Designing an antibody Fv against a bacterial DUF4911 domain-containing protein

Target sequence: MRLAFYTMQCEKLTLKIERREISYVRNTLESYDGMALVHTIDSATALIQVYVAPGCRDMVYSILESLRREGVSIFLTAEAKN

Starting design, with the heavy and light chains each numbered sequentially: VH: EVKLHQSGAELVNPGASVKISCKAPGYDIDFDRMEWVKQRPGHGLEWIGEIIVWKRKTNYNEKFKDKATFTADTSSNTAYMQLSSLTSDDSAVYYCAKILVGYWGQGTTVTVSS VL: DIELTQSPSSMYASLGERVTITCKASQDISKKLNWFQQKPGKSPKTLIYHADRLQDGVPSRFSGSGSGQDYSLIISSLEFEDMGIYYCLQYDSYPYTFGGGTKLELK

The two are predicted to dock like this:
């Protein structure tokens, strides 16, 4: 799956996550084949961008909610779609 | 600072309904769930229920399922709770909250006249 | 329903004192517990989430600990602004439930 093509067809979520949790969140989301790709925008400010495959929005949200329930601090930033 | 903004205080007659709004600047309402909480002296804090906006699903505390109704408008980033058939027991401060991210509204005082 | 029992229900403490407030759940809640503060006429303010994680913007003198059924909120050195009522809240199982509160007054 080519990153440039994938990111042009996907919904983008911009998340603020504690820096120490970025790898955990990336690995969790990317462990689901074809669901999402994670790009770190700025590791200093702990901003990541999640490119969500068509039809996978509910699954990604469900995983992010599960991570929050286990104590991962996740915020959807002002740049979230609409 | 207060992260959720609720509508103002209500003074209402018994048997009426009231609709409380809760605005969530920054569109968090699409991703997360909105909780509703009742607070009165002598009864502590009570969880009324929640709306999971992205699932279009509501979960009610059994105690409140015939009292409260939750809705949301994603275009205005606003959640609503309607309380029906009001009695003096419904006089309280009501909060909206996003428990998983630790956000609270400022509260809305509802007073049901005797 | 999961019952949360807070202790003490009220207390007086001096500036600089270490304060410990406890919350006991009627069953294992797997650290799905928040602590929040409420001052008279003010909105609640979350201090600790997931039992032991500090909410952003909360002073580091606040900490939480615990697991299973037993949880504590600790203020390492009490300050003037810490007066108010402290609550625990569990979100492990429906319905979500709250402790009865601990009123903290400065002496």
């Amino acid at each position: 799956m080519r990153l440039a093509f994938y990111t042009m067809q996907c919904e983008k979520l911009t998340l603020k996550i504690e820096r120490r949790e970025i790898s955990y969140v990336r690995n969790t989301l990317e462990s689901y084949d074809g669901m999402a790709l994670v790009h770190t925008i700025d590791s200093a400010t702990a901003l990541i961008q999640v490119y969500v495959a068509p039809g996978c929005r509910d699954m990604v949200y469900s995983i992010l909610e599960s991570l929050r329930r286990e104590g991962v601090s996740i915020f959807l930033t002002a740049e979230a779609k609409n | 600072e207060v992260k959720l903004h609720q509508s103002g205080a209500e003074l209402v007659n018994p048997g009426a309904s009231v609709k409380i709004s809760c605005k969530a600047p920054g569109y968090d309402i699409d991703f997360d769930r909105m909780e509703w909480v009742k607070q009165r002296p002598g009864h502590g804090l009570e969880w009324i229920g929640e709306i999971i906006v992205w699932k279009r699903k509501t979960n009610y505390n059994e105690k409140f399922k015939d009292k409260a109704t939750f809705t949301a408008d994603t275009s205005s980033n606003t959640a609503y709770m309607q309380l029906s058939s009001l009695t003096s027991d419904d006089s309280a401060v009501y909060y909206c909250a996003k428990i998983l991210v630790g956000y609270w509204g400022q509260g809305t005082t509802v007073t049901v006249s005797s | 329903d999961i019952e949360l029992t807070q202790s003490p229900s009220s207390m007086y403490a001096s500036l600089g004192e270490r304060v410990t407030i406890t919350c006991k759940a009627s069953q294992d809640i797997s650290k799905k517990l928040n602590w929040f503060q409420q001052k008279p006429g003010k909105s609640p303010k979350t201090l600790i989430y997931h039992a032991d994680r500090l909410q952003d913007g909360v002073p580091s003198r606040f900490s939480g600990s615990g697991s299973g059924q037993d949880y504590s909120l600790i203020i390492s050195s009490l300050e003037f602004e810490d007066m108010g009522i402290y609550y625990c809240l569990q979100y492990d199982s429906y319905p979500y439930t709250f402790g009865g509160g601990t009123k903290l007054e400065l002496k």

All structures and changes in binding described here are computed predictions, not laboratory measurements.

Trial 1. Heavy G26D and R33S both alter CDR-H1 of the starting design, our first reference. G26 grazes target L76 and T77, and R33 forms a salt bridge with target E65. The prediction is that the pair weakens binding. The variant has no reliable placement on the target, so contacts cannot show which mutation is responsible.

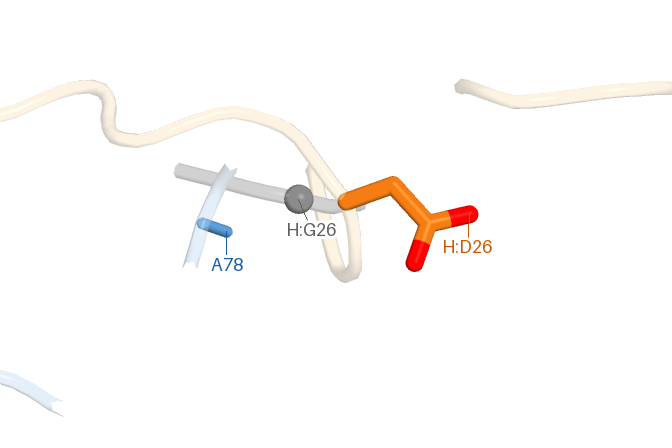
Heavy G26D near target A78, with the old side chain gray, the new one orange and target residues blue. Each close-up shows one of several predicted models, with close polar atoms joined by dashes; only those that persist from model to model count as bonds in the text.

Trial 2. Heavy D30V changes a CDR-H1 residue that brushes target R57 and Y61, and light Y49A removes a framework ring lying against target G71. The predicted consequence is preserved binding. V30 stays marginal, A49 loses contact, and light R53 gains a salt bridge with target E18. The ring seems dispensable, unless that bridge compensates.

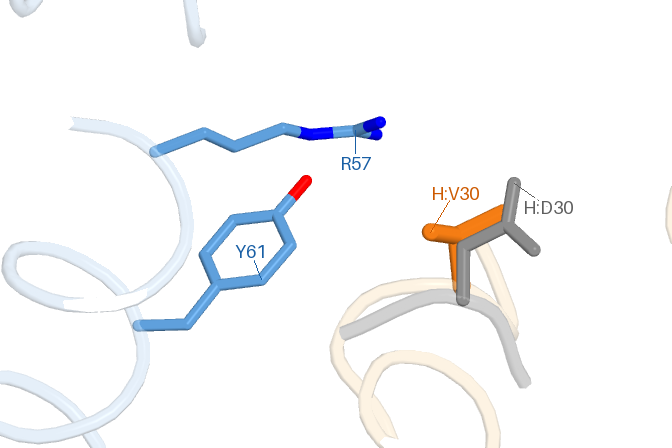
Heavy D30V with target R57 and Y61.

Trial 3. Heavy D28H replaces a CDR-H1 aspartate that only just reaches target L76. The mutant should, by prediction, bind about as well as the reference. H28 makes no lasting contact, so one peripheral residue has probably replaced another.

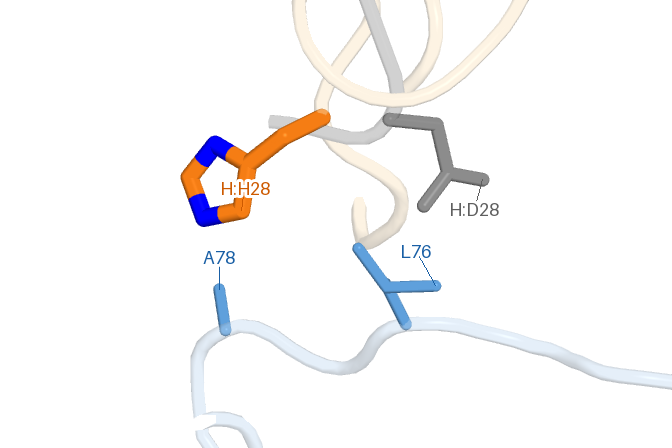
Heavy D28H with target L76 and A78.

Trial 4. Heavy R33E reverses the charge paired with target E65, and light K32Y replaces the CDR-L1 lysine paired with target E70. In the modelled complex, the change is roughly affinity-neutral. E33 rests against E65 despite their like charges, while Y32 lies along target R69 and hydrogen-bonds to E70. Heavy D28, D30 and F31 gain contacts with target L76, Y61 and E65, respectively. These gains may offset the lost salt bridges.

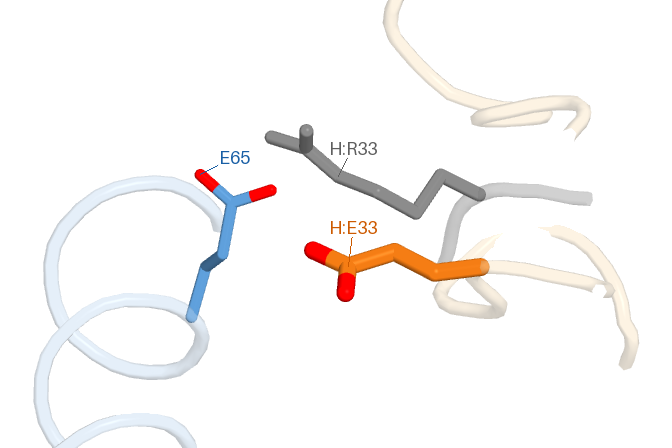
Heavy R33E with target E65.

Trial 5. Heavy R33Y puts a ring in place of the partner of target E65, and light Y96F removes a hydroxyl from a CDR-L3 residue at the fringe of target R69. The pair is expected to weaken binding greatly. No dependable bound arrangement emerges, leaving the cause open. Losing the E65 bridge is an insufficient explanation, since trial 4 tolerates that.

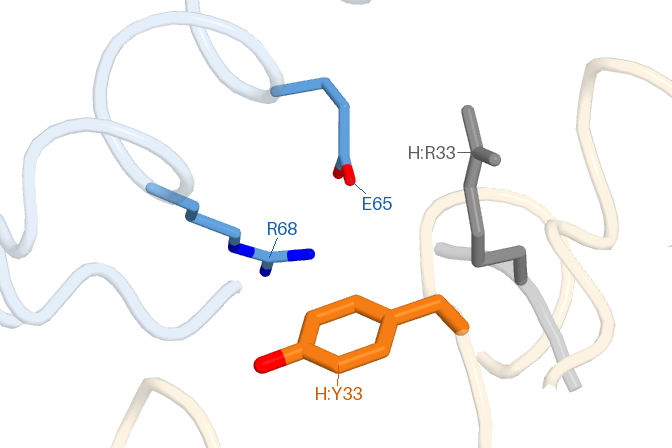
Heavy R33Y with target E65 and R68.

Trial 6. Heavy W54H shrinks the CDR-H2 ring that covers target D58, Y61 and S62, and light K32Q removes the charge facing target E70. The computed consequence is weakened binding. H54 keeps D58 and Y61 but loses S62. Q32 leaves E70 to lie against target R69 and hydrogen-bond to its backbone. Reduced coverage of the helix or the loss of E70 could be responsible.

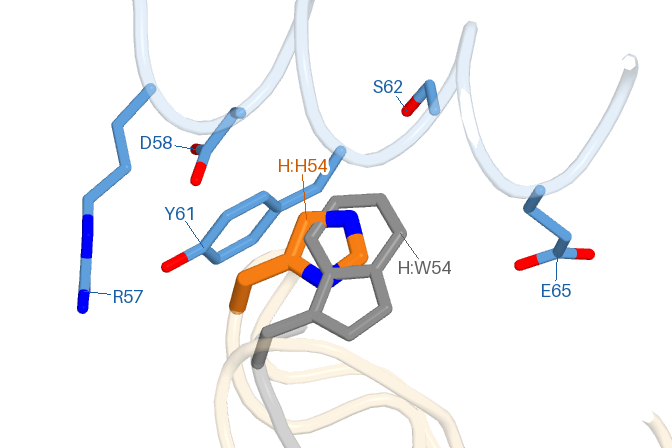
Heavy W54H with target R57, D58, Y61, S62 and E65.

Trial 7. Heavy Y103F alters a CDR-H3 ring touching target F75. Light Y91M replaces a CDR-L3 residue that leans on target R69 and hydrogen-bonds to it through its own backbone. This mutant is predicted to bind less tightly than the reference. F103 still meets F75, but M91 keeps only the backbone bond, and heavy L100 slips off target R68. Looser packing around the two arginines may contribute.

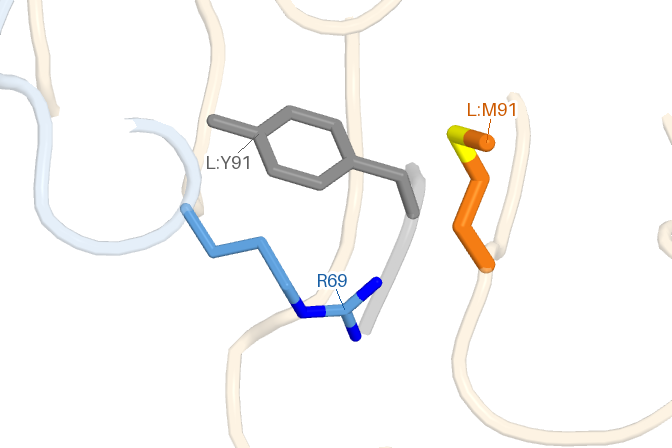
Light Y91M with target R69.

Trial 8. Heavy L100Q makes a CDR-H3 residue against target R68 and R69 polar, and light Y91D replaces the ring beside R69 with an acid. For the complex, the computed effect is about affinity-neutral. Q100 only skims target E65, R68 and R69, D91 keeps just the backbone bond, and heavy D28 gains a backbone-to-backbone hydrogen bond with target L76. An acid near arginines may make up for lost packing, so losing the Y91 ring need not by itself explain trial 7.

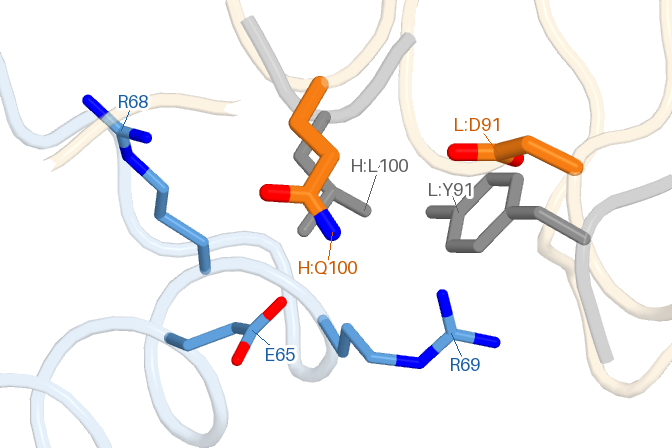
Heavy L100Q and light Y91D with target E65, R68 and R69.

Trial 9. Heavy D28H, at the edge of target L76, now accompanies light K32H, which replaces the lysine bridging to target E70. The prediction is that the pair strengthens binding, and it becomes the reference. H28 forms a backbone-to-backbone hydrogen bond with L76 and rests on target L76 and A78. H32 lies against target R69 and hydrogen-bonds to E70, plausibly suiting a spot where lysine's charge sits close to an arginine. Since D28H alone is neutral, the gain likely needs K32H, by itself or in combination.

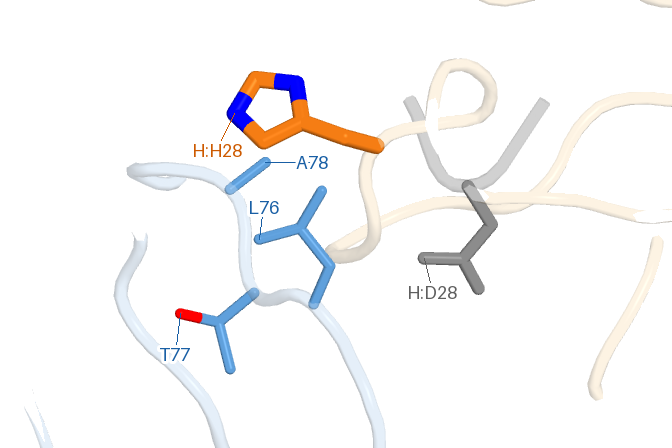
Heavy D28H with target L76, T77 and A78.

Trial 10. Heavy L100Y enlarges a CDR-H3 side chain that, in this reference, contacts target R68. The modelled consequence is strengthened binding, and Y100 is carried forward. It spans target E65, R68 and R69 and hydrogen-bonds to R69. Heavy F31 gains a backbone hydrogen bond to R68, light H50 a hydrogen bond to target E70, and light D92 a salt bridge with R69. This single mutation earns the credit, probably because a broad ring with a polar tip suits long, charged side chains.

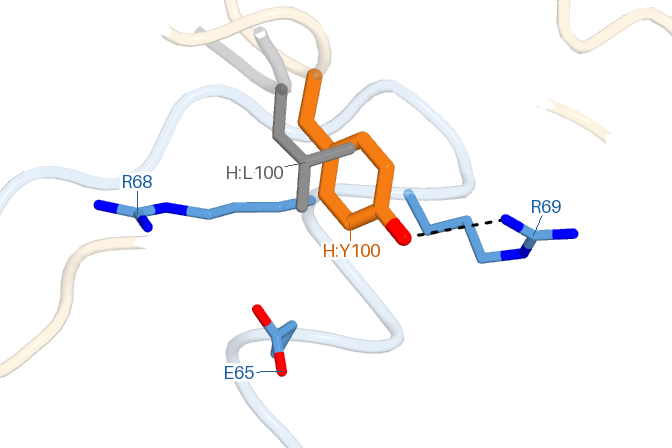
Heavy L100Y with target E65, R68 and R69.

Trial 11. Heavy H28V replaces the ring against target L76 and A78, and heavy V101L lengthens a CDR-H3 residue touching target R68 and F75. The mutant is expected to bind much as the reference does. V28 loses A78 but keeps L76, including the backbone bond, which needs no particular side chain. L101 adds target S73, light Y91 rearranges against target R69, and heavy Y100 loses its hydrogen bond to R69. Gains and losses seem to balance.

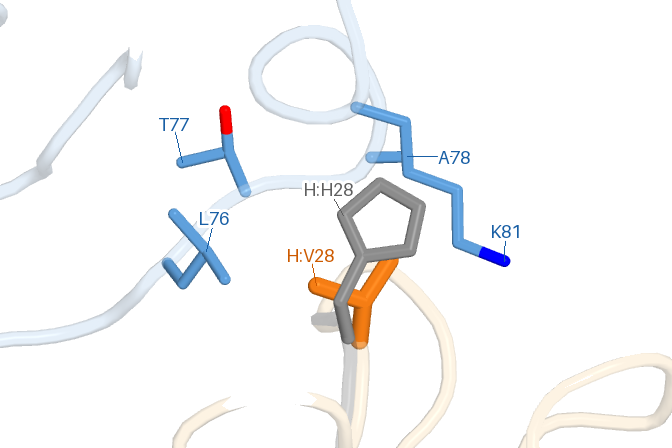
Heavy H28V with target L76, T77, A78 and K81.

Trial 12. Heavy D30S removes an aspartate that by now forms a salt bridge with target R57 and a hydrogen bond with target Y61. Light D52T changes a CDR-L2 residue without persistent target contact. In the computed complex, the pair is affinity-enhancing, and both are kept. S30 hydrogen-bonds to target E79 instead, T52 remains out of contact, and heavy F31 and W54 lose touch with target E65 and D58, respectively. The contacts do not clearly explain the gain, though shedding negative charge near an acid-rich surface may help.

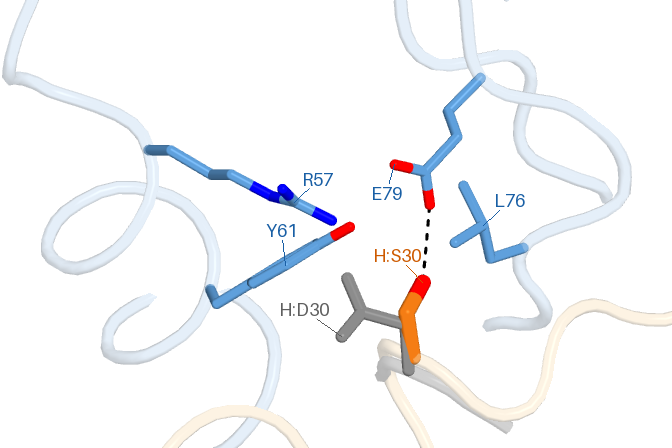
Heavy D30S with target R57, Y61, L76 and E79.

Trial 13. Heavy H28D and Y100L restore two starting residues. H28 currently holds target L76, while Y100 covers target E65, R68 and R69. The pair is predicted to weaken binding. D28 retains the L76 contacts, but L100 loses E65 and the hydrogen bond to R69, and light H32 no longer presses against target E70. Together with trial 10, this suggests that losing the tyrosine is the main cost.

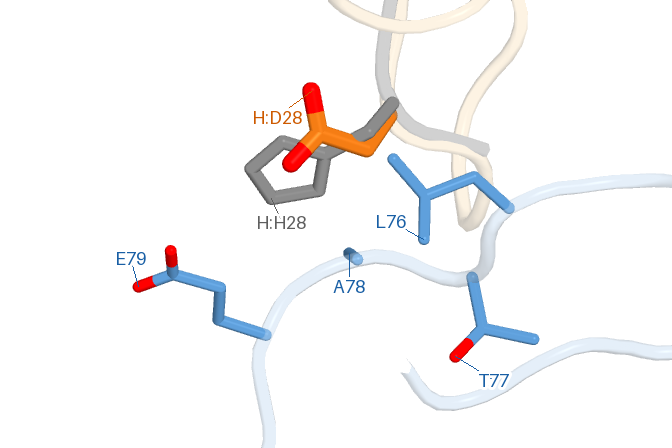
Heavy H28D with target L76, T77, A78 and E79.

Trial 14. Heavy G26W adds a large ring where glycine grazes target L76 and T77. Heavy F31D replaces a ring nestled among target Y61, L64, R68, I74 and L76. The predicted consequence is strengthened binding, and both mutations enter the reference. W26 covers target K16, F75 and T77. D31 keeps Y61, L76 and the backbone bond to R68, and both it and heavy D32 gain salt bridges with R68. Heavy H28 adds a hydrogen bond to target E79, while heavy W54 and Y100 lose packing with target E65, and Y100 loses its R69 hydrogen bond. Wider strand coverage and charge pairing are both plausible causes, and this trial cannot separate them.

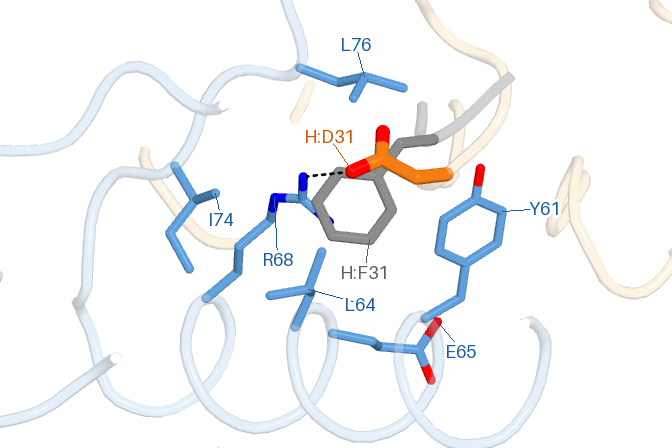
Heavy F31D with target Y61, L64, E65, R68, I74 and L76.

Trial 15. Light R53F replaces a CDR-L2 arginine that sits near target R20, forms a salt bridge with target E21, and both touches target G71 and hydrogen-bonds to its backbone. Light Y91N replaces the ring that leans on target R69 and bonds to its backbone. The mutant should, by prediction, bind far less tightly than the reference. Its position on the target is uncertain. Phenylalanine cannot reproduce the polar bonds of R53, making it a suspect, but Y91N may share the cost.

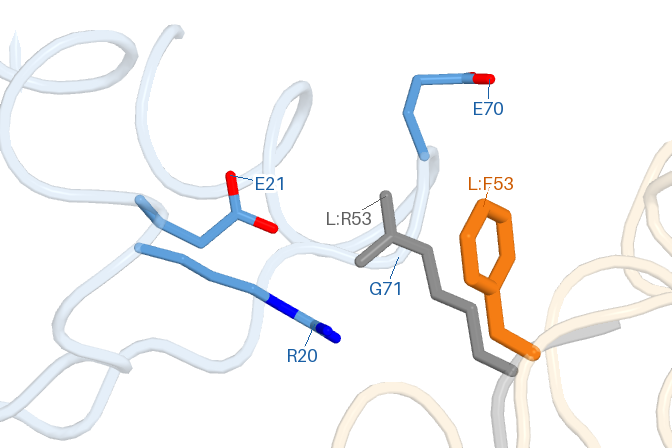
Light R53F laid onto the earlier design's pose, with target R20, E21, E70 and G71.

Trial 16. Heavy H28Y changes the ring that runs along target L76, T77 and A78 and hydrogen-bonds to target E79. Light Y49Q replaces the ring against target G71. In the modelled complex, the pair is close to affinity-neutral. Y28 keeps the strand contacts, although it and heavy S30 lack the E79 bonds. Heavy W26 trades packing against T77 for a backbone hydrogen bond, and Q49 merely brushes G71 and target S73. Both mutated positions again appear tolerant.

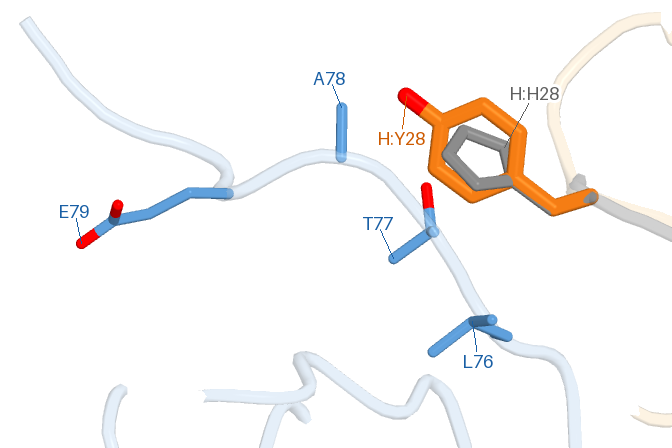
Heavy H28Y with target L76, T77, A78 and E79.

Trial 17. Heavy D32Q neutralizes a CDR-H1 aspartate that lies against target R68 and forms a salt bridge with it. The prediction is that this greatly weakens binding. Q32 has no stable contact with the target. Heavy W26 also loses target K16 and T77, and heavy Y27 loses target F75, despite gains by heavy W54 and V101. The D32 bridge probably helps position the whole loop.

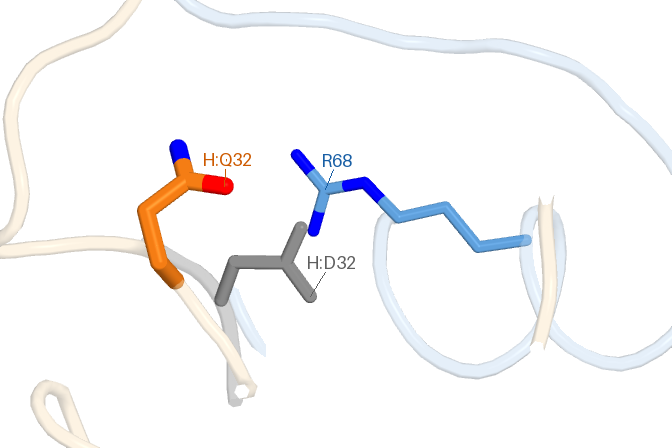
Heavy D32Q with target R68.

Trial 18. Heavy K98Y puts a ring at the base of CDR-H3, where lysine only grazes target F75. The expected consequence is weakened binding. Y98 and heavy V101 now rest against F75, and heavy D31 gains bonds to target R57 and Y61. However, heavy V2 loses F75, and heavy W26 loses target K16 and T77. The added bulk may displace neighbours already covering this surface.

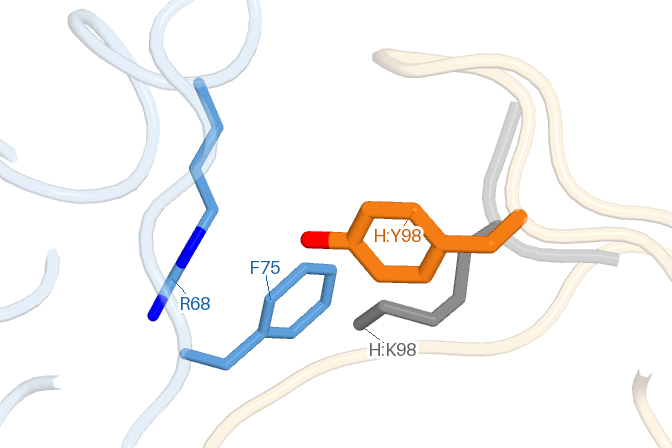
Heavy K98Y with target R68 and F75.

The best design is the reference from trial 14, carrying heavy G26W, D28H, D30S, F31D and L100Y with light K32H and D52T. It is predicted to bind far better than the start, with a confidently modelled interface.

Final design: VH: EVKLHQSGAELVNPGASVKISCKAPWYHISDDRMEWVKQRPGHGLEWIGEIIVWKRKTNYNEKFKDKATFTADTSSNTAYMQLSSLTSDDSAVYYCAKIYVGYWGQGTTVTVSS VL: DIELTQSPSSMYASLGERVTITCKASQDISKHLNWFQQKPGKSPKTLIYHATRLQDGVPSRFSGSGSGQDYSLIISSLEFEDMGIYYCLQYDSYPYTFGGGTKLELK

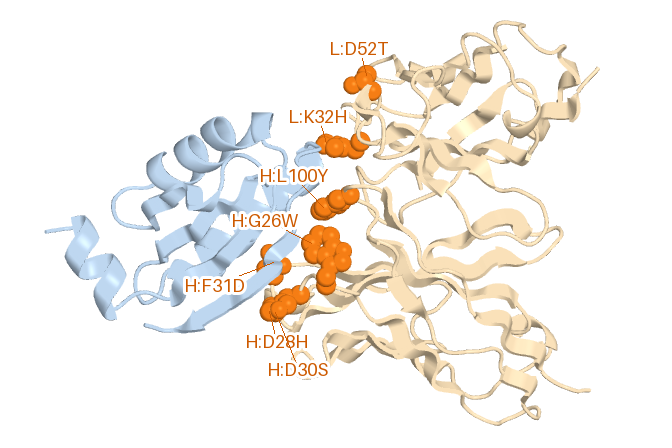
The whole final complex, with the target pale blue, the binder pale orange and side chains that differ from the start as orange spheres.

The predictions favor a binder that surrounds target R68 and R69 with acids and rings. Single mutations give the firmest support to aspartate at heavy 32, paired with R68, and to tyrosine at heavy 100, across both arginines. Heavy D31 adds a bridge to R68, while light H32, Y91 and D92 gather around R69, with H32 also bonding to target E70.

On the target strand from F75 to E79, the favored design has a large ring at heavy 26, a backbone hydrogen bond from heavy 28 and a small polar residue at heavy 30, though the evidence comes from paired mutations. It also retains heavy W54 against the helix bearing target Y61, and light R53 bonding to target E21 and G71. Heavy 28 and light 49 accept varied side chains.

The predictions argue against neutralizing heavy D32 or crowding target F75 with a ring at heavy 98. Less certainly, they discourage shrinking heavy W54, placing aspartate at heavy 26, or putting an aromatic residue at heavy 33 or light 53.